The binder covers a mixed surface on an HMA domain-containing protein from Colwelliaceae: a loop with two neighbouring cysteines, the helix that follows it, and a stretch of strand leading into a short helical turn with an exposed phenylalanine and alanine. A glutamate and an arginine add charges to this patch. All structures and binding effects described here are computed, and none has been measured in an experiment.

Target sequence: MKVTRTKEITMNRSTASIANKNIQELTIEGACCASCVNKIETALKDINGVNSAEMNFALRSVVVNGDVGSAVLINAIERIGYRARTAARS

Starting minibinder, 94 residues: SPPLTHEDYLRFFGRVLAELQEIHQLLQANAAPPERLEEMVMNLMAITRASAREAAAQKGVLSRADKREIRRVAQRLLREARRVLRMVRRRMAQ

The two are predicted to dock like this:
């Protein structure tokens, strides 16, 4: 089994005080299909300050890179008819 | 660029679902499957089934833009499913 971390990500994960300044993960609740993934990603990418938004299908979550508050992101998802909550650290 | 047919989308989702069902059966045969891996496979199966149902229901009415976006998501889904399948198979071989 290979457990070696391949990138230089250790420092950022170890400093919990600023760990989420640019990366957030939101769990998408309810049924989701290909069209809903596209709608969610598009809506989030349209927000000022969001650099990227990409669905993680295996975890039913969207990973957002950007300097934007979680309430803004959740509101945007809810405005298009879906529900989201912040992923509890996991 | 050549248009993708409705049948092309159904074939993509069917292929992904078949691979996920195979690995799900392997996990169920394991007395103590890794809980996180089982959850990941179940989530992938759920979105794949929902996507196949959506594609089937919209037969013949999808715009070219809609077809392109669904194709893009389907390709990402296939890549993620195969990544998870390799992870599970590696774990089950140990």
């Amino acid at each position: 089994m290979k457990v070696t971390r391949t990138k230089e990500i250790t420092m950022n994960r170890s400093t919990a005080s600023i760990a989420n300044k640019n990366i957030q993960e939101l769990t998408i609740e309810g049924a989701c299909c290909a069209s809903c993934v596209n709608k969610i990603e598009t809506a989030l990418k349209d927000i000022n300050g969001v650099n990227s938004a990409e669905m993680n299908f295996a975890l039913r979550s969207v990973v957002v890179n950007g300097d934007v508050g979680s309430a803004v992101l959740i509101n945007a998802i809810e405005r298009i008819g879906y529900r989201a909550r912040t992923a509890a650290r996991s | 660029s050549p248009p993708l047919t409705h049948e092309d989308y159904l074939r993509f989702f069917g292929r992904v679902l078949a691979e996920l069902q195979e690995i799900h059966q392997l996990l169920q045969a394991n007395a103590a499957p890794p809980e996180r891996l089982e959850e990941m496979v179940m989530n992938l199966m759920a979105i794949t089934r929902a996507s196949a149902r959506e594609a089937a229901a919209q037969k013949g009415v999808l715009s070219r833009a809609d077809k392109r976006e669904i194709r893009r998501v389907a390709q990402r889904l296939l890549r993620e499913a195969r990544r998870v399948l390799r992870m599970v198979r590696r774990r089950m071989a140990q």

The starting binder docks through helices 2 and 3. Its Leu44, Ile47, Val73 and Leu77 gather around target Phe57, while its Asn43, Ser51, Glu54, Arg76 and Glu80 hydrogen-bond to the target backbone. Each variant is built on and compared with the template, meaning the best design so far.

The first variant combines R72K, V73R and R91Y in helix 3, and is predicted to destabilize the complex. Binder Val73 rests against target Ala34 and Phe57, whereas Arg73 lies along Ala34 and Ser35 and leaves the ring. Binder Glu69 also loses target Asn38, and binder Glu80 loses its hydrogen bond to the Ala58 backbone. Neither Lys72 nor Tyr91 holds a steady contact, so removing a compact hydrophobic side chain from beside the ring is the likeliest cause. The starting design remains the template.

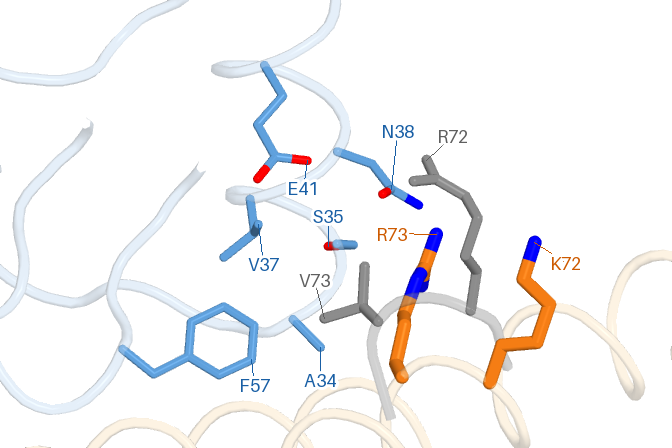
Swaps V73R and R72K, with old side chains in gray, new ones in orange, and target residues including Ala34, Ser35 and Phe57 in blue. Dashes in these pictures mark polar contacts in a single prediction; some don't hold up in repeat predictions, and the text doesn't count them.

With A50M and E69S, predicted stability is about the same. In helix 2, Met50 keeps the alanine's contact with target Cys33 and extends to Ala31. In helix 3, the short Ser69 only grazes target Asn38, against which the glutamate rests. A small gain and a small loss may cancel, or neither may matter. The swaps are not kept.

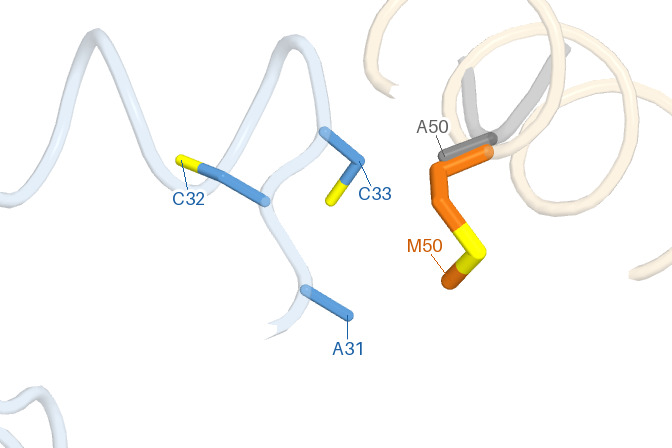
Swap A50M beside target Ala31, Cys32 and Cys33.

Pairing A46E with R76Q is predicted to stabilize the complex. Binder Ala46 in helix 2 has no steady partner, but Glu46 reaches target Arg60 and forms a salt bridge. In helix 3, Gln76 retains the arginine's contact with target Phe57 and its hydrogen bond to the Met55 backbone. It gives up the salt bridge to target Glu41, which binder Arg72 takes over, and binder Met40 gains contact with target Leu59. The benefit plausibly comes from having partners for both target charges, although neither swap is tested alone. This variant becomes the template.

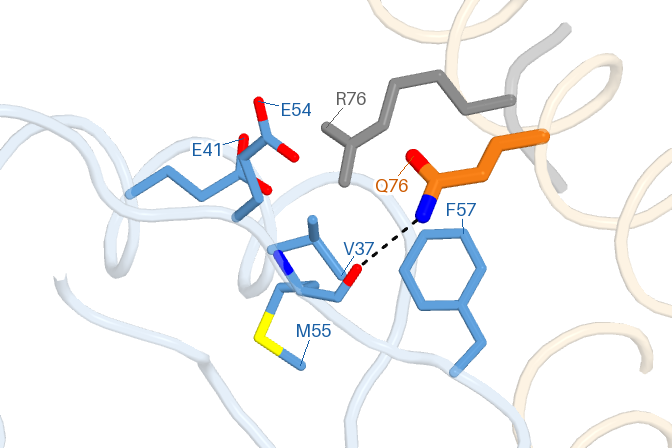
Swap R76Q with target Glu41, Met55 and Phe57.

For M40E, I47T and E69R together, the prediction is a strongly destabilized complex. In the template, binder Met40 covers target Ala58 and Leu59, binder Ile47 meets Phe57, and binder Glu69 touches Asn38. The variant cannot be placed reliably on the target, so its contacts are unknown. A reasonable guess is that a charge and a small polar side chain spoil the hydrophobic face of helix 2. The template stands.

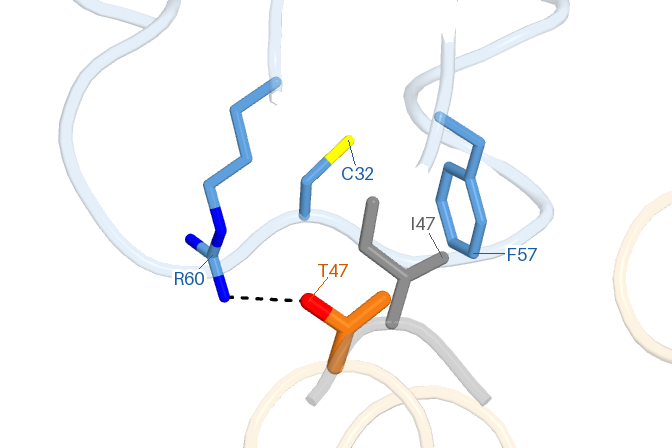
Swap I47T with target Cys32, Phe57 and Arg60.

The next variant carries Q25N, A29S and A50S, and is predicted to stabilize the complex greatly. Binder positions 25 and 29, in helix 1, have no steady target contact before or after. Ala50 sits against target Cys33, while Ser50 only brushes Cys32 and Cys33. These local contacts do not explain the gain, and no single swap can be credited. The whole binder shifts, however: its Leu4 settles against target Ala34, Ser35 and Asn38, while the salt bridges from its Glu46 and Arg72 disappear.

This variant becomes the template, and in its model helices 1 and 2 carry the interface. Binder Tyr9 and Phe12 lie against target Ala34, and binder Phe12, Arg15, Val16 and Glu19 line target Phe57. Arg15 and Glu19 now make the polar contacts that Arg76 and Glu80 make in the starting binder.

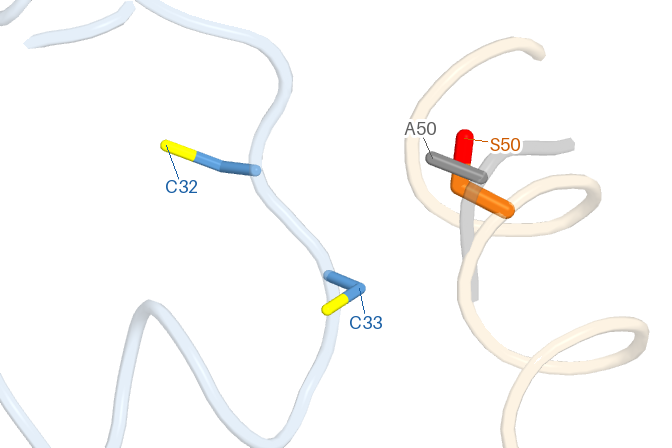
Swap A50S next to target Cys32 and Cys33.

Swapping in E46D and E54V on helix 2 leaves predicted stability essentially unchanged. Asp46 forms a salt bridge with target Arg60, which Glu46 hardly reaches in this pose. Binder Val54 keeps contact with target Cys33 but cannot make the glutamate's hydrogen bonds to the backbone and side chain of Ser35. The new bridge may offset that loss, or both interactions may be worth little. Neither swap is carried forward.

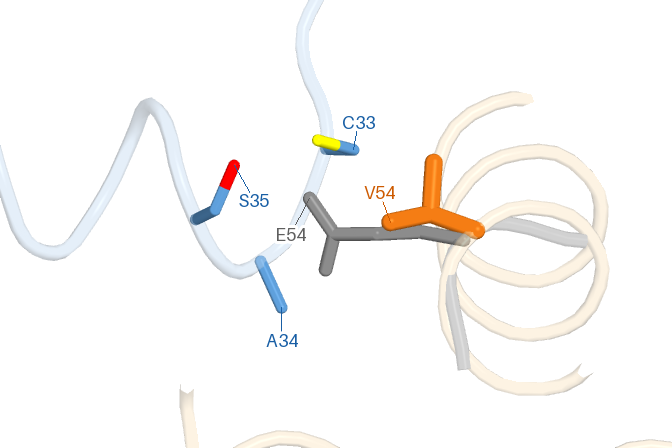
Binder swap E54V with target Cys33, Ala34 and Ser35.

Y9F and V16I, both in helix 1, are predicted to be neutral as a pair. Phe9 touches target Ala34 as the tyrosine does, suggesting that the hydroxyl is dispensable. Ile16 adds a carbon and stays against target Phe57. Both swaps preserve the nonpolar character of the contact, and the template is retained.

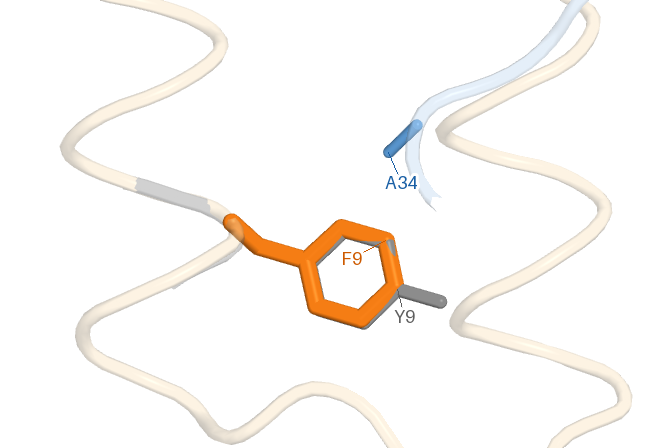
Swap Y9F beside target Ala34.

A variant with E19I and N43Q is predicted to destabilize the complex. Binder Glu19 accepts hydrogen bonds from the backbone of target Phe57 and Ala58 and also touches Asn56. Isoleucine has no polar side-chain atoms and keeps only the contact with Phe57. In helix 2, Gln43 still lies against target Ala58 and Arg60 but loses the asparagine's hydrogen bonds to them. Weaker polar anchoring around this turn probably explains the result, though the cost cannot be divided between the swaps. Both are dropped.

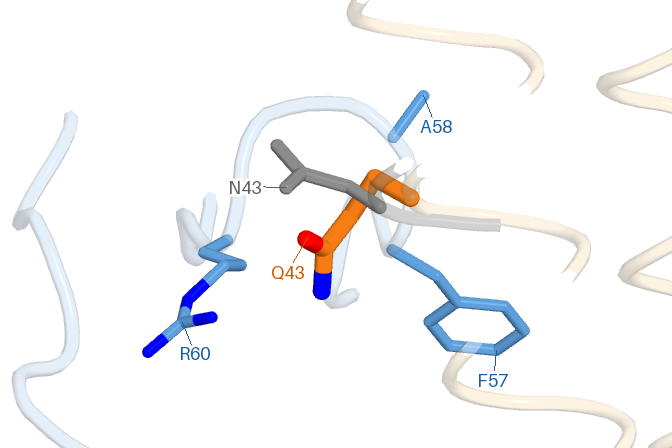
Swap N43Q with target Phe57, Ala58 and Arg60.

Computed stability holds level with V16I, E19Q and R36E. Binder Ile16 again meets target Phe57, and position 36 in helix 2 has no steady partner with either charge. Gln19 preserves the hydrogen bonds to the target's Phe57 and Ala58 backbone, which suggests that an acceptor with the proper reach matters more here than a negative charge. Binder Arg15 loses its hydrogen bond to target Met55 at no evident cost. The template does not change.

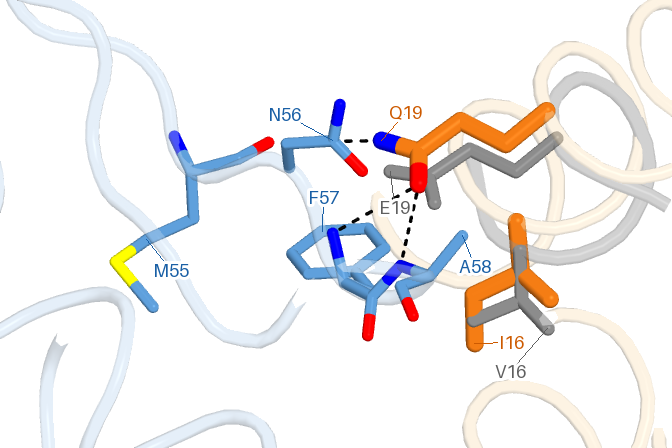
Swaps E19Q and V16I with target Met55, Asn56, Phe57 and Ala58.

The set D8E, E22V and R36E is predicted neither to stabilize nor to destabilize the complex. None of these binder positions, in helices 1 and 2, engages the target steadily before or after the swap. That probably explains why even a charge reversal is tolerated. None is kept.

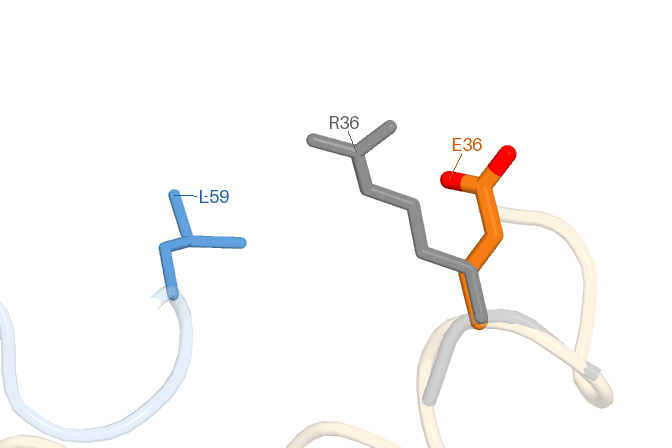
Swap R36E with target Leu59.

Together, E19I, R36V and S51F destabilize the modelled complex. Binder Ile19 again forfeits the hydrogen bonds to target Phe57 and Ala58, and Val36 stays out of contact. In helix 2, Phe51 trades the serine's hydrogen bond to the target Ala34 backbone for packing against Cys33, Ala34, Val37 and Phe57. The broader nonpolar contact apparently does not repay the lost hydrogen bonds, although the effect of Phe51 alone is unknown. The template stays.

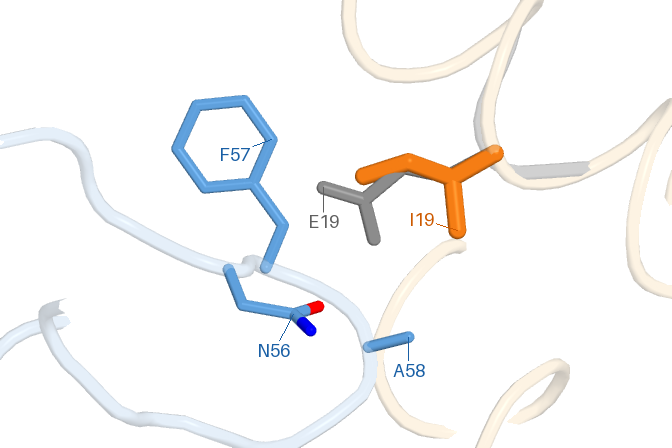
Swap E19I with target Asn56, Phe57 and Ala58, the old binder laid onto the new pose.

Little change in stability is predicted for Y9F with F12H. Binder Phe9 keeps its place on target Ala34. His12, also in helix 1, retains the phenylalanine's contacts with target Ala34 and Phe57 but no longer reaches Val37. A smaller, more polar ring seems adequate here, but the variant does not replace the template.

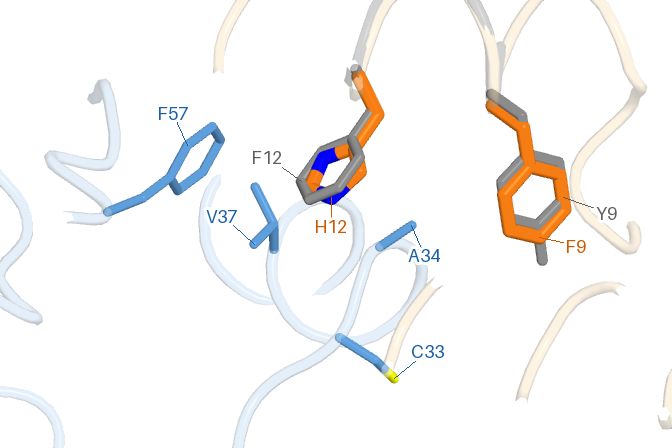
Swaps F12H and Y9F with target Cys33, Ala34, Val37 and Phe57.

Combining Y9F with N43E gives about the same predicted stability as the template. Binder Phe9 still touches target Ala34. Glu43 remains against target Ala58 and Arg60, exchanging the asparagine's hydrogen bonds for a salt bridge to Arg60. That charge pair may supply compensation that Gln43 lacks, but the glutamine variant also carries E19I, so the comparison is not clean. These swaps are set aside.

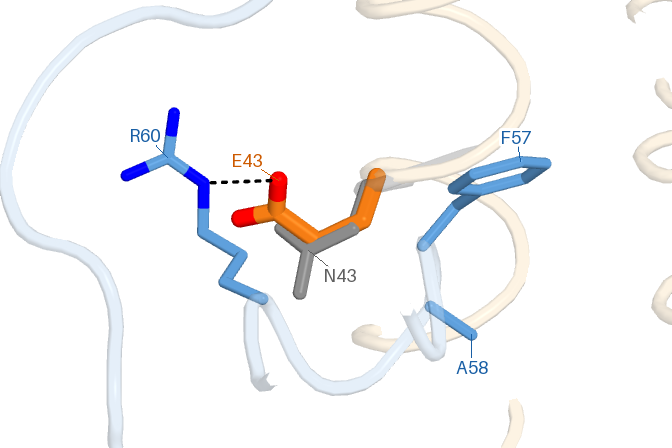
Swap N43E with target Phe57, Ala58 and Arg60.

In helix 1, F12M, R15F and E19N are predicted to destabilize the complex severely. Met12 keeps target Ala34 and Phe57 but loses Val37. Phe15 touches target Ile9 and Phe57, yet cannot reproduce the arginine's salt bridge to Glu41 or its hydrogen bond to Met55. Asn19, a carbon shorter than glutamate or glutamine, only skims target Phe57 and Ala58. The pose shifts, and binder Val16 comes off the ring. Losing the polar anchors of this helix at once is a likely cause, and the variant is discarded.

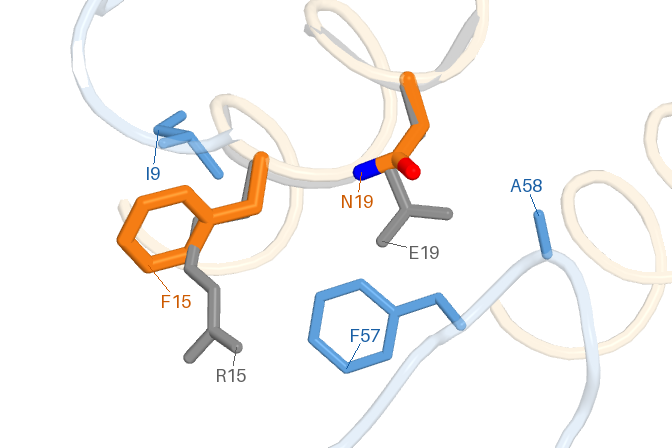
Swaps R15F and E19N with target Ile9, Phe57 and Ala58, the old binder laid onto the new pose.

R36A with L44F is expected to destabilize the complex. Binder position 36 again makes no steady contact. Phe44 meets target Phe57 and Ala58 as the leucine does, but other contacts loosen: binder Met40 leaves target Leu59, binder Asn43 no longer packs against Ala58, and binder Arg15 loses its hydrogen bond to Met55. The bulkier ring may be crowding a closely fitted part of the interface. The template is kept.

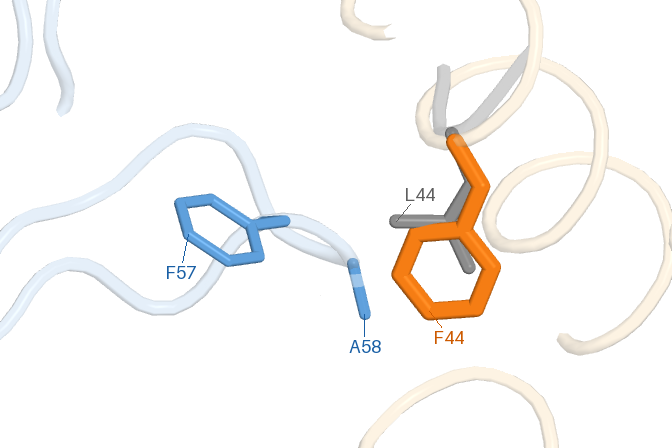
Swap L44F against target Phe57 and Ala58.

With Y9E and E19R, a large destabilization is predicted. Binder Glu9 scarcely reaches target Ala34, where the tyrosine offers a nonpolar surface. Arg19 makes only a glancing contact with target Asn56 and loses the hydrogen bonds to Phe57 and Ala58, consistent with a donor side chain facing backbone groups that need an acceptor. Binder Arg15 also lets go of the target Met55 backbone. Both swaps may contribute, and neither is adopted.

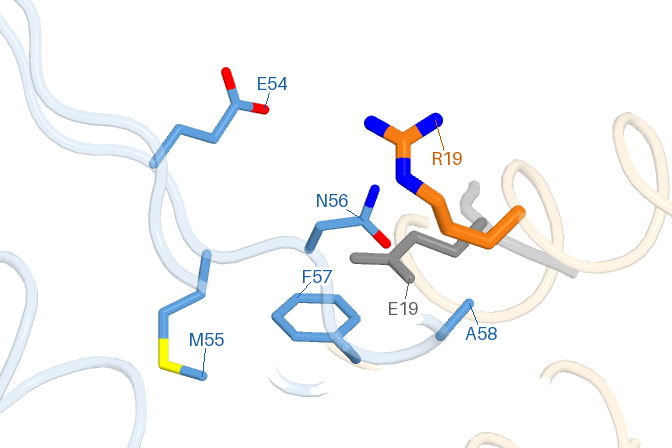
Swap E19R with target Met55, Asn56, Phe57 and Ala58.

The best design overall is the fifth variant, which adds Q25N, A29S and A50S to A46E and R76Q. It is predicted to form a far more stable complex than the starting binder, and its interface is modelled with confidence.

Final sequence: SPPLTHEDYLRFFGRVLAELQEIHNLLQSNAAPPERLEEMVMNLMEITRSSAREAAAQKGVLSRADKREIRRVAQQLLREARRVLRMVRRRMAQ

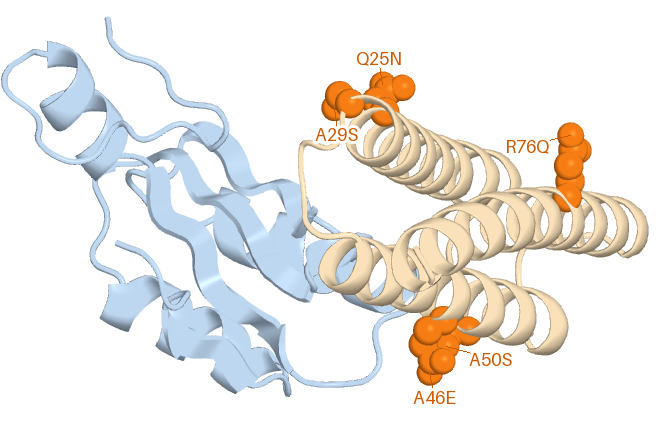
The whole final complex, with the target in pale blue, the binder in pale orange, and side chains that differ from the start as orange spheres.

The predictions favor a binder that surrounds target Phe57 and Ala58 with closely fitting nonpolar side chains. Here these are binder Phe12, Val16, Met40, Leu44 and Ile47, while its Leu4 and Tyr9 cover the area around target Ala34. Phenylalanine at binder position 9, histidine at 12 and isoleucine at 16 appear tolerated.

Around that core, the predictions favor polar side chains that reach the target's backbone and charges. The clearest case is binder position 19, where glutamate or glutamine accepts hydrogen bonds from target Phe57 and Ala58. Every variant with isoleucine, asparagine or arginine there is predicted to be less stable, though each carries other swaps. Binder Arg15 pairs with target Glu41, asparagine or glutamate at position 43 engages target Arg60, and binder Ser51 bonds to the target Ala34 backbone. The hydrogen bonds from binder Glu54 to target Ser35 seem more negotiable.

On the evidence of combined swaps, the predictions argue against removing the acceptor at binder position 19 or the charge at 15, placing acidic residues at 9 or 40 or threonine at 47, and enlarging Leu44 to phenylalanine. Swaps away from the interface can be neutral, but the largest predicted gain comes from mild changes accompanied by a shifted pose, so the whole interface deserves a fresh look after each one.